Side-chain swaps in a nanobody against a Rothia DUF2218 protein

The target is a DUF2218 domain-containing protein from Rothia: MSDSAYPALETLTARSRALVATDRPARYAKQLASHFGHKILAEEIADGHRLTFNRDGNFGGYADILVQPLDGADRLILHVYAEDAEKRERLEQVVGGHLERFGEKDGLVVTFTPGD

The starting nanobody, numbered sequentially rather than by an antibody scheme, is: QVQLAESGGGLVQAGGSLRLSCAASGRTDGLFTMGWFRQAPGKERDFVAGIQFFDDETYYADSVKGRFTITRDNYKNTLYLQMDSLKPEDTAVYYCKGYTMSDRDGGIEEVWGQGTLVTVSS

Here is the predicted structure of the unmutated complex.
């Protein structure tokens, strides 16, 4: 049961998803969750972590970092949930940008597609 | 703010060694990756070596693998590049680079040092 100091996920209609191509999905998922968890709330959820972006009462949205099996291999999947397109795009830039820097040697590219 | 200062460059004969240092100062708690780049005369700036602070994973350009070693000292906030078996083609200005998470907006800020010249004579 979520600690609902923050908006319920189902009320957030600006959404996007990225399927990140990597041979090391768990390693990058852990790095991403650890990295942001020093500054913001990071909670365990099914298959990964939920980051809650809230800066001085300004709710920026959620980012879910998931490792899920797909076609016989674990995959790194990011979901962004926000109140509007501007906030969604900001989270995409922040989360995707950090992950691309973490995976620079592997040539990671993070591309979000709007939608659930 | 993070500031980076390189030292240790100089003139060395082919086959020799140098150790470069990069001292990080200021708000270093946000740094998550550091590395070395180099720019030879008339060339673009090229990656040399990097280190991820998360697990100290290191990585190298193919041209320096086996000859160069990147390390860091957390207590002194200093990044090192040990350069062995130097070749004339290693002649370049070597730059230290860091990536830090901005406290302002959570974005990424790049920080560069001013560079240190390494000259490898034949």
């Amino acid at each position: 049961m979520s600690d609902s100091a923050y908006p319920a996920l189902e009320t957030l209609t600006a959404r996007s998803r990225a399927l990140v191509a990597t041979d090391r999905p768990a390693r990058y998922a852990k790095q991403l969750a650890s990295h942001f968890g020093h500054k913001i709330l990071a909670e365990e959820i099914a298959d990964g972590h939920r980051l809650t972006f809230n800066r001085d009462g300004n709710f920026g949205g959620y980012a879910d970092i998931l490792v899920q099996p797909l076609d016989g291999a674990d995959r790194l999947i990011l979901h962004v949930y926000a109140e509007d397109a501007e906030k969604r795009e900001r989270l995409e830039q922040v989360v995707g940008g950090h992950l691309e820097r973490f995976g620079e040697k592997d040539g990671l590219v993070v591309t979000f597609t709007p939608g659930d | 703010q993070v500031q980076l200062a390189e030292s240790g460059g100089g003139l060395v004969q082919a086959g020799g060694s140098l150790r470069l240092s990069c001292a990080a100062s200021g708000r270093t708690d946000g740094l998550f990756t550091m590395g070395w780049f180099r720019q030879a005369p008339g060339k673009e700036r090229d990656f040399v070596a990097g280190i991820q602070f998360f697990d100290d994973e290191t990585y190298y350009a193919d041209s320096v693998k086996g000859r160069f070693t990147i390390t860091r000292d957390n207590y002194k906030n200093t990044l090192y590049l040990q350069m062995d078996s130097l070749k004339p083609e290693d002649t370049a200005v070597y730059y230290c680079k860091g990536y830090t998470m901005s406290d302002r907006d959570g974005g990424i800020e790049e920080v560069w040092g001013q560079g240190t010249l390494v000259t490898v004579s034949s």

Every structure and outcome here is a computed prediction, unconfirmed by experiment.

Step 1. With Ser102Gly in place, the binder's hold on the target is predicted to loosen. Neither residue keeps a steady contact with the target from this CDR3 position, but the neighbouring binder residue Asp103 loses its salt bridge to target Lys39. Glycine frees the backbone, so the loop may position Asp103 less reliably. The starting design is kept.

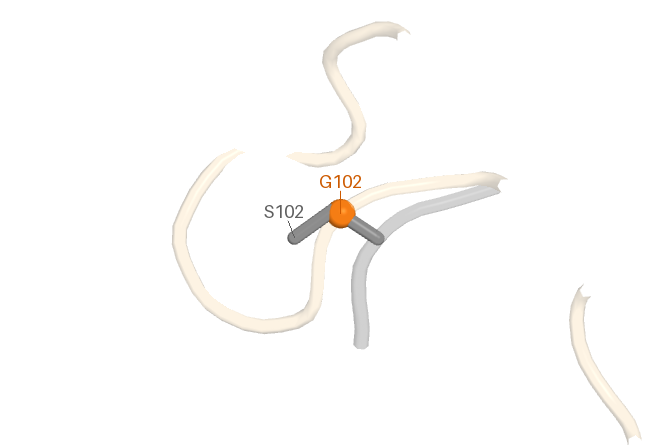
Ser102Gly, with the old side chain gray and the new one orange; target residues, blue in close-ups, are too distant to appear here. Here and below, any dashes link polar atoms that lie close in one sampled model; the description keeps to bonds found in a majority of the models.

Step 2. Against the best design so far, the Phe54Glu variant ranks far lower for predicted binding. The original CDR2 ring rests against target Lys30, Gln31 and Ser34, while the variant cannot be placed reliably on the target. A nearby lysine might seem to invite an acid, but charge apparently cannot replace the ring's nonpolar surface. Phe54 stays.

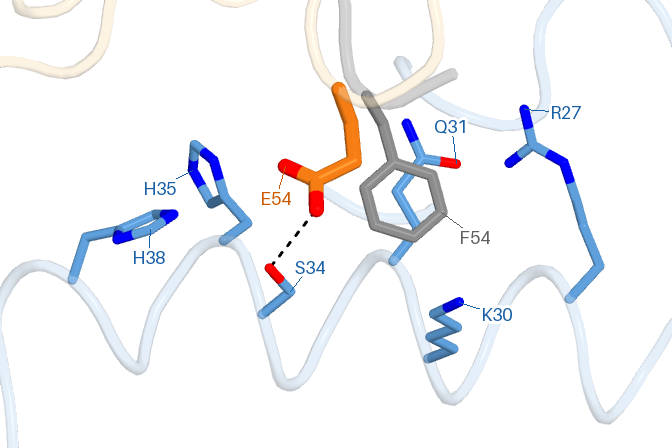
Phe54Glu, shown with target Arg27, Lys30, Gln31, Ser34, His35 and His38.

Step 3. As for Ile108Pro, this variant is expected to bind about as well as the best design so far. Proline covers the same target residues from CDR3 as isoleucine: Gly97, His98 and Arg101. Binder Asp105 gains a salt bridge to target Arg55, but binder Met101 and Gly106 lose their contacts with target His98, and binder Asp103 parts from target Lys39. These changes may roughly cancel, and the swap is not adopted.

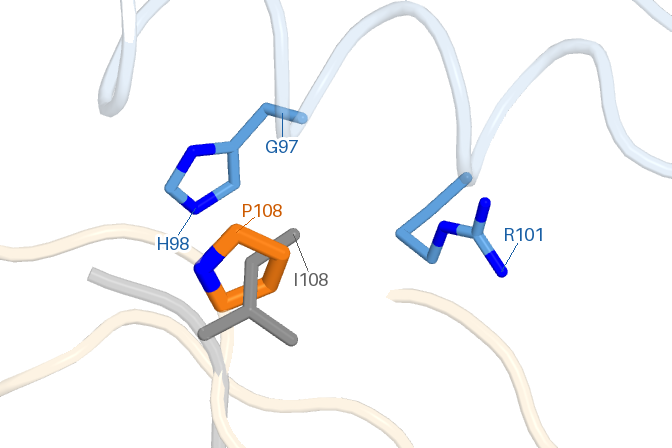
Ile108Pro beside target Gly97, His98 and Arg101.

Step 4. Modelled binding by the Phe54Ser variant falls far behind that of the best design so far. Serine is small and polar, and probably cannot cover the stretch of target helix at Lys30, Gln31 and Ser34 as phenylalanine does. No dependable complex emerges in which to check this, and the swap is dropped.

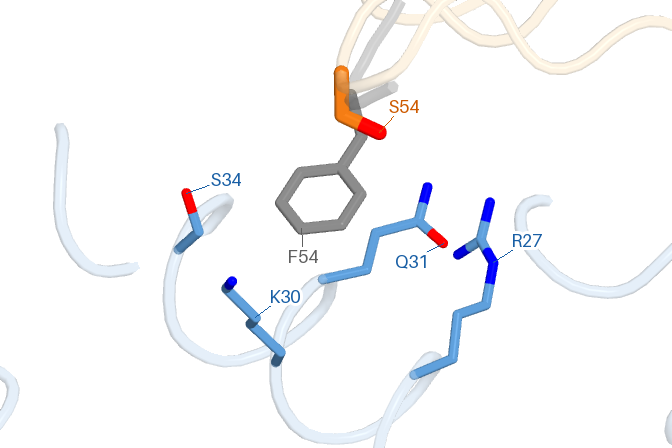
Phe54Ser laid onto the earlier design's pose, with target Arg27, Lys30, Gln31 and Ser34.

Step 5. Put simply, Phe54Pro is predicted to make the binder stick far less tightly. Its position on the target again becomes uncertain. Proline is nonpolar, but it lacks the broad face that phenylalanine lays against the target helix, and its restricted backbone may also distort CDR2. Phe54 is retained.

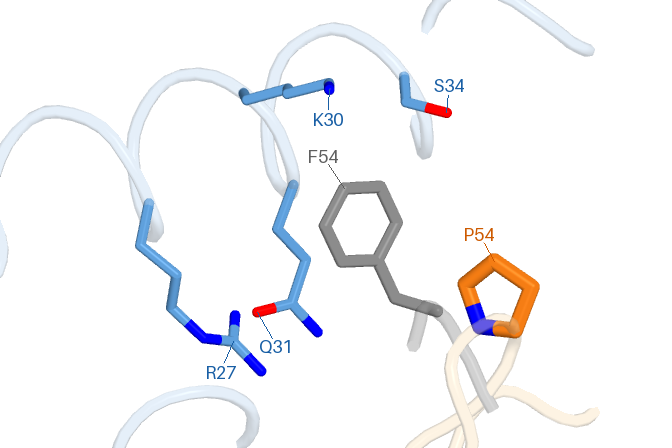
Phe54Pro overlaid on the earlier design's pose, near target Arg27, Lys30, Gln31 and Ser34.

Step 6. Following Tyr59Arg, the complex shows improved predicted binding. The CDR2 tyrosine touches only target Lys105, whereas arginine lies along both Lys105 and Glu104 and forms a salt bridge with the latter. The backbone of binder Thr58 also gains a hydrogen bond to target Lys105. Arginine seems to suit this spot because its long stem preserves packing while its tip reaches an opposite charge. This variant becomes the best design so far.

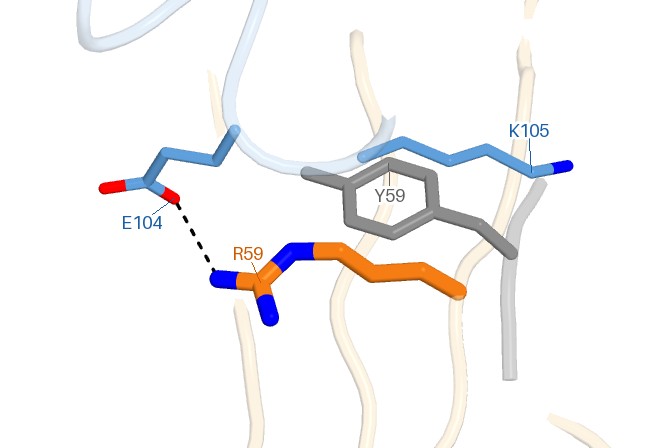
Tyr59Arg with target Glu104 and Lys105.

Step 7. Once Asp105Glu is present, the binder's hold is expected to loosen greatly. The CDR3 aspartate forms a salt bridge with target Arg90, and the glutamate variant has no trustworthy bound arrangement. Since the charge is unchanged, the extra methylene group is the likely problem: salt bridges depend on geometry too. Asp105 stays.

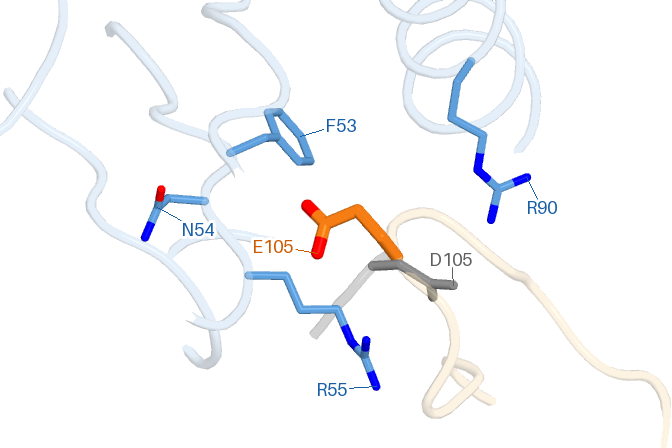
Asp105Glu laid onto the earlier design's pose, with target Phe53, Asn54, Arg55 and Arg90.

Step 8. Compared with the best design so far, the Asp55Tyr variant ranks far lower for computed binding. Asp55 in CDR2 pairs with target Arg27, and tyrosine removes that negative charge while adding bulk. Either change could matter, and the variant's placement is too uncertain to separate them. The swap is discarded.

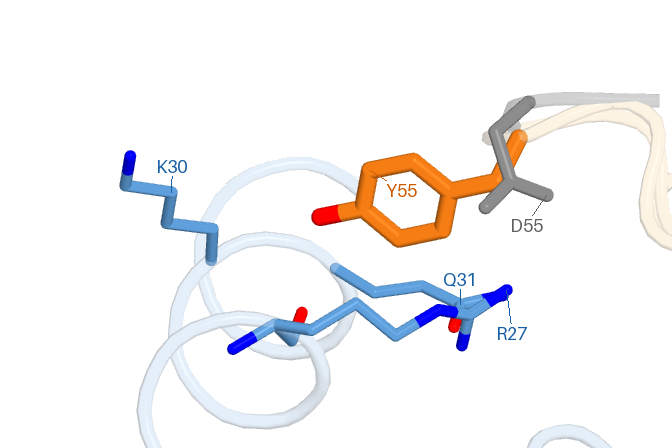
Asp55Tyr overlaid on the earlier design's pose, beside target Arg27, Lys30 and Gln31.

Step 9. In the case of Met101Phe, the nanobody is predicted to bind far more loosely. This CDR3 methionine nestles among target His35, Phe36, Lys39 and His98. A flexible chain can follow the contours of such a site where a rigid ring may not, although the variant gives no reliable complex to inspect. Met101 is kept.

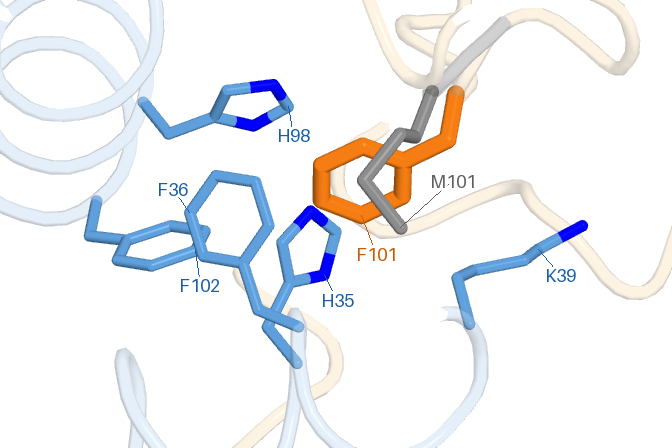
Met101Phe on the earlier design's pose, among target His35, Phe36, Lys39, His98 and Phe102.

Step 10. Predicted binding by the Thr58Ile variant trails that of the best design so far by a wide margin. Thr58 in CDR2 hydrogen-bonds through its backbone to target Lys105, while isoleucine makes no lasting contact. Binder Arg59 trades target Glu104 for target Asp106 and approaches the like charge of target Arg24. Binder Phe47 replaces binder Glu57 against target Lys105, and binder Gln52 loses its bond to the backbone of target Arg101. The swap appears to shift how the whole loop sits, and it is dropped.

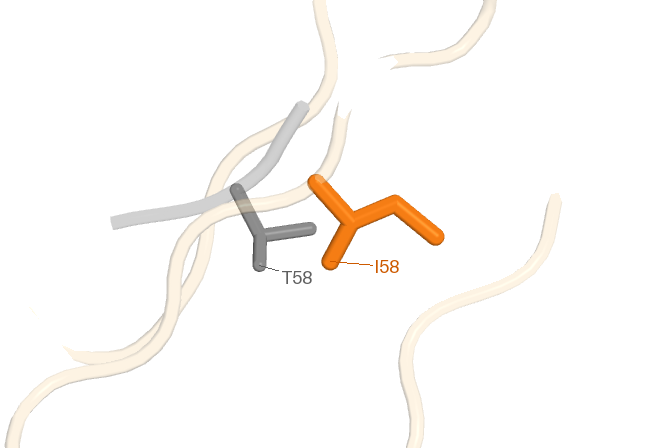
Thr58Ile, with no target residue near enough to be drawn.

Step 11. In short, Phe54Tyr is expected to make the binder stick much less tightly. Phenylalanine lies against target Lys30 and Gln31 in the best design so far, and adding just a hydroxyl leaves no convincing placement. Together with the earlier swaps here, this suggests a need for a ring that is both closely fitted and nonpolar. Phe54 stays.

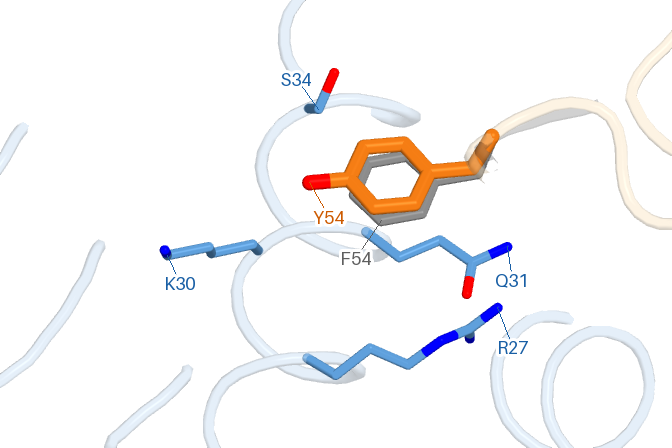
Phe54Tyr laid onto the earlier design's pose, with target Arg27, Lys30, Gln31 and Ser34.

Step 12. After Phe32Gly, the modelled complex shows severely impaired binding. The CDR1 ring touches target His35, His98, Arg101 and Phe102, linking helical segments that are distant in sequence. Glycine presumably leaves that space empty, and the variant cannot be positioned with confidence. The swap is not kept.

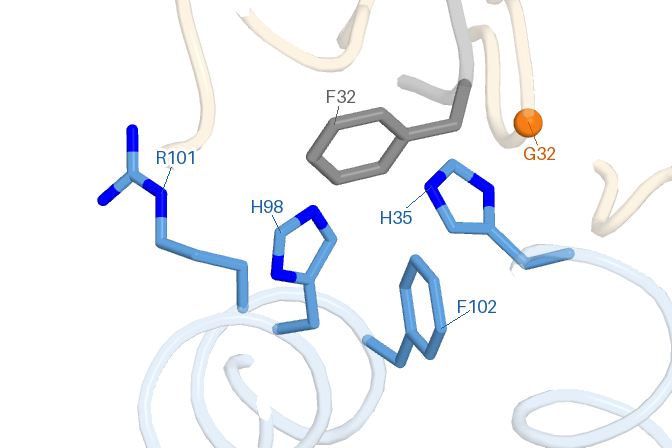
Phe32Gly among target His35, His98, Arg101 and Phe102.

Step 13. Provided Gly106Trp is present, the binder's hold is predicted to tighten. The CDR3 glycine offers only a backbone hydrogen bond to target His98. Tryptophan keeps that bond and spreads over target Ile40, Phe53, Asn54 and Arg55, a loop and strand surface with hydrophobic groups to cover. The added packing probably outweighs the contact lost between binder Ile108 and target Gly97. The swap is carried forward alongside Tyr59Arg.

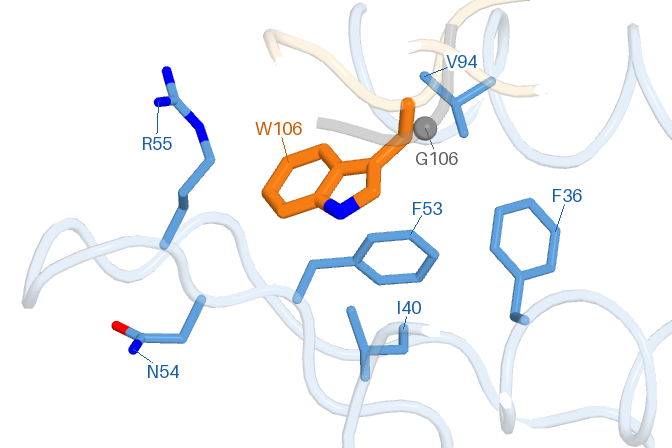
Gly106Trp with target Phe36, Ile40, Phe53, Asn54, Arg55 and Val94.

Step 14. Set beside the best design so far, the Glu57Tyr variant ranks far lower for predicted binding. Tyrosine preserves this CDR2 position's packing against target Lys105 but gives up the salt bridges to target Arg24 and Arg27, probably the main cost. Nearby, binder Thr58 loses its bond to target Lys105, binder Arg59 stops packing against target Glu104, and binder Gln52 moves a hydrogen bond along the target backbone from Arg101 to Phe102. Glu57 is retained.

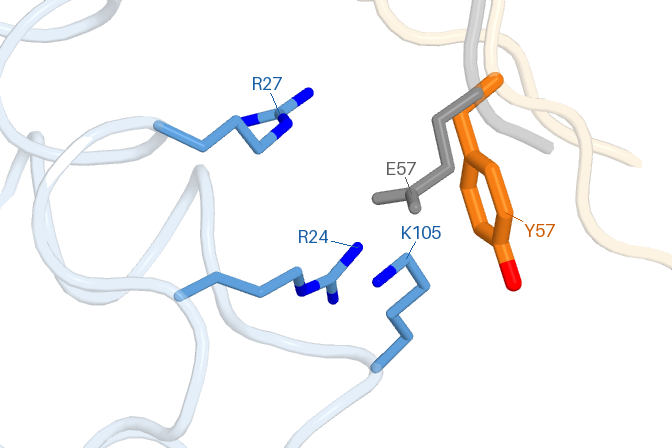
Glu57Tyr beside target Arg24, Arg27 and Lys105.

Step 15. With Phe32Leu, the nanobody is expected to bind much more loosely. Leucine still reaches target His35, His98 and Phe102 but misses Arg101, and binder Arg59 no longer rests against target Glu104. New polar contacts from binder Gln52, Glu57 and Asp103 do not make up the difference. Taken with the glycine result, this suggests that the site needs a broad aromatic face. Phe32 stays.

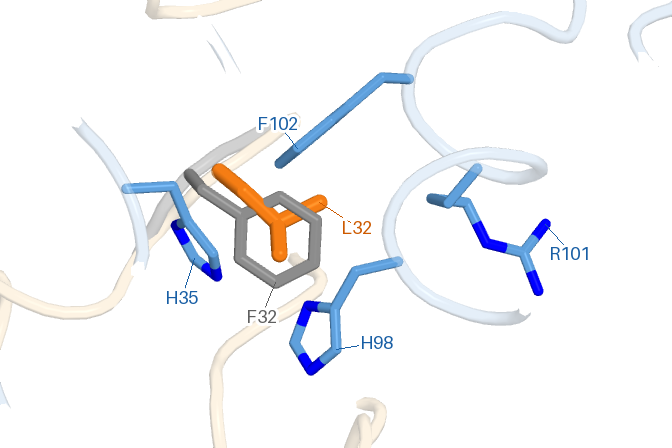
Phe32Leu with target His35, His98, Arg101 and Phe102.

Step 16. Computed binding by the Ile108Val variant surpasses that of the best design so far. At this stage isoleucine touches only target His98, whereas the smaller valine meets Gly97 and Arg101 as well. Binder Gln52 gains a hydrogen bond to the backbone of target Phe102, and the backbone of binder Asp103 gains one to target Arg55, while binder Tyr99 loses one to target Arg101. Valine may let CDR3 settle closer without the backbone constraint of proline, though proline was tried before Trp106 was present. The swap is carried forward.

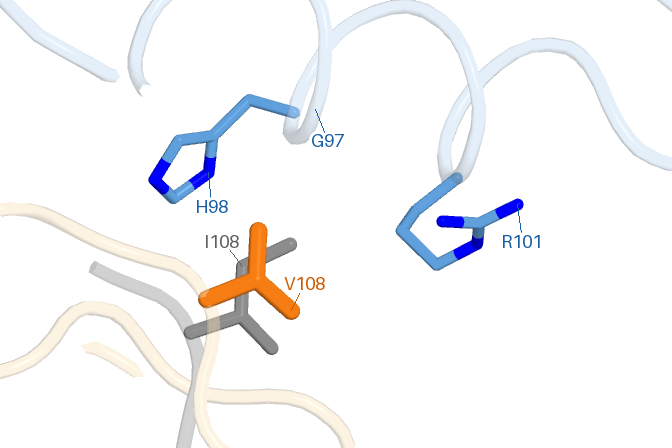
Ile108Val beside target Gly97, His98 and Arg101.

Step 17. Simply stated, Gln52Ser is predicted to make the binder stick less tightly. The CDR2 glutamine hydrogen-bonds to target Gln31 and to the target backbone at Arg101 and Phe102, and also leans on Phe102. Serine only grazes target Arg27 and Gln31, and seems too short to span the gap. Binder Phe54 and Glu57 pick up contacts, but binder Trp106 slips off target Val94. Gln52 is kept.

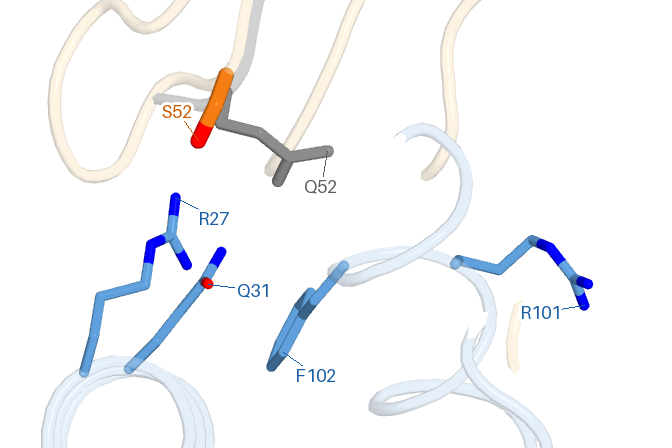
Gln52Ser with target Arg27, Gln31, Arg101 and Phe102.

Step 18. Following Glu57Leu, the complex shows greatly impaired predicted binding. Glutamate pairs with target Arg24 and Arg27 and lies against target Lys105, whereas leucine merely brushes Arg24. As with tyrosine, the likeliest explanation is that a neutral side chain cannot complement this positive patch. The swap is dropped.

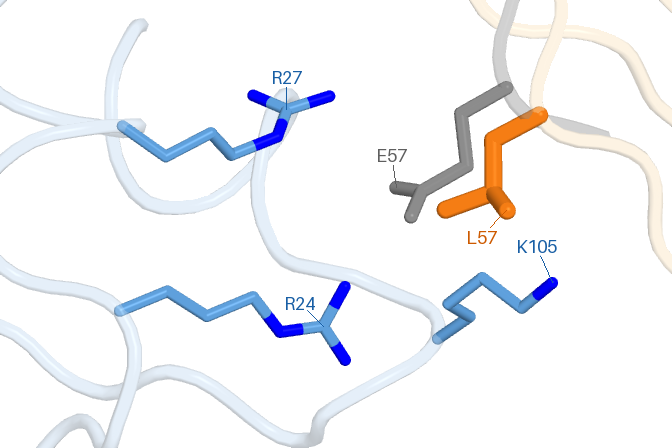
Glu57Leu near target Arg24, Arg27 and Lys105.

The best design overall is Tyr59Arg+Gly106Trp+Ile108Val. It is predicted to bind far better than the starting nanobody, and its interface is modelled with confidence.

Its sequence is: QVQLAESGGGLVQAGGSLRLSCAASGRTDGLFTMGWFRQAPGKERDFVAGIQFFDDETRYADSVKGRFTITRDNYKNTLYLQMDSLKPEDTAVYYCKGYTMSDRDWGVEEVWGQGTLVTVSS

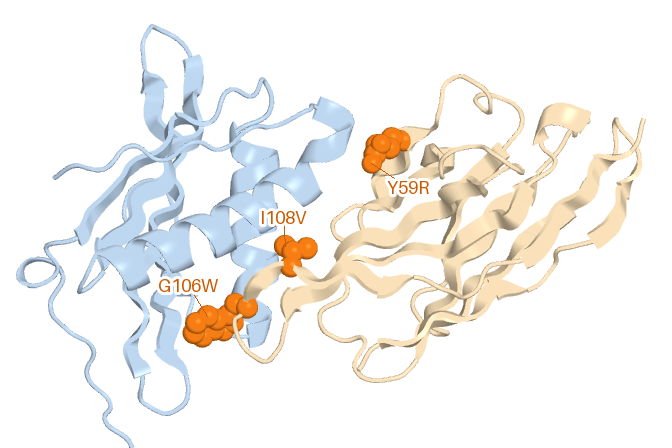
The whole final complex, with the target pale blue, the binder pale orange and the side chains from Tyr59Arg+Gly106Trp+Ile108Val as orange spheres.

The predictions favor a binder that lays closely fitted nonpolar side chains on the target's helices. Binder Phe32 sits among target His35, His98, Arg101 and Phe102, binder Phe54 covers target Lys30 and Gln31, and the flexible binder Met101 fits against target His35, Phe36, Lys39 and His98. In CDR3, they also favor a large aromatic at position 106, reaching the target surface around Ile40 and Phe53, and a compact valine at 108.

Around this core, the predictions favor polar groups with suitable charge and reach. Binder Asp55 and Glu57 complement the patch formed by target Arg24 and Arg27, binder Arg59 pairs with target Glu104, and binder Asp105 pairs with target Arg90. Binder Gln52 spans from target Gln31 to the target backbone at Arg101 and Phe102.

The swaps to avoid, on these predictions, are those that remove the binder's acids at 55 and 57, shorten Gln52, or disturb the apparent loop support from Thr58 and Ser102. Even conservative swaps deserve caution at the main contacts, since Phe32Leu, Phe54Tyr, Met101Phe and Asp105Glu each sharply reduce predicted binding.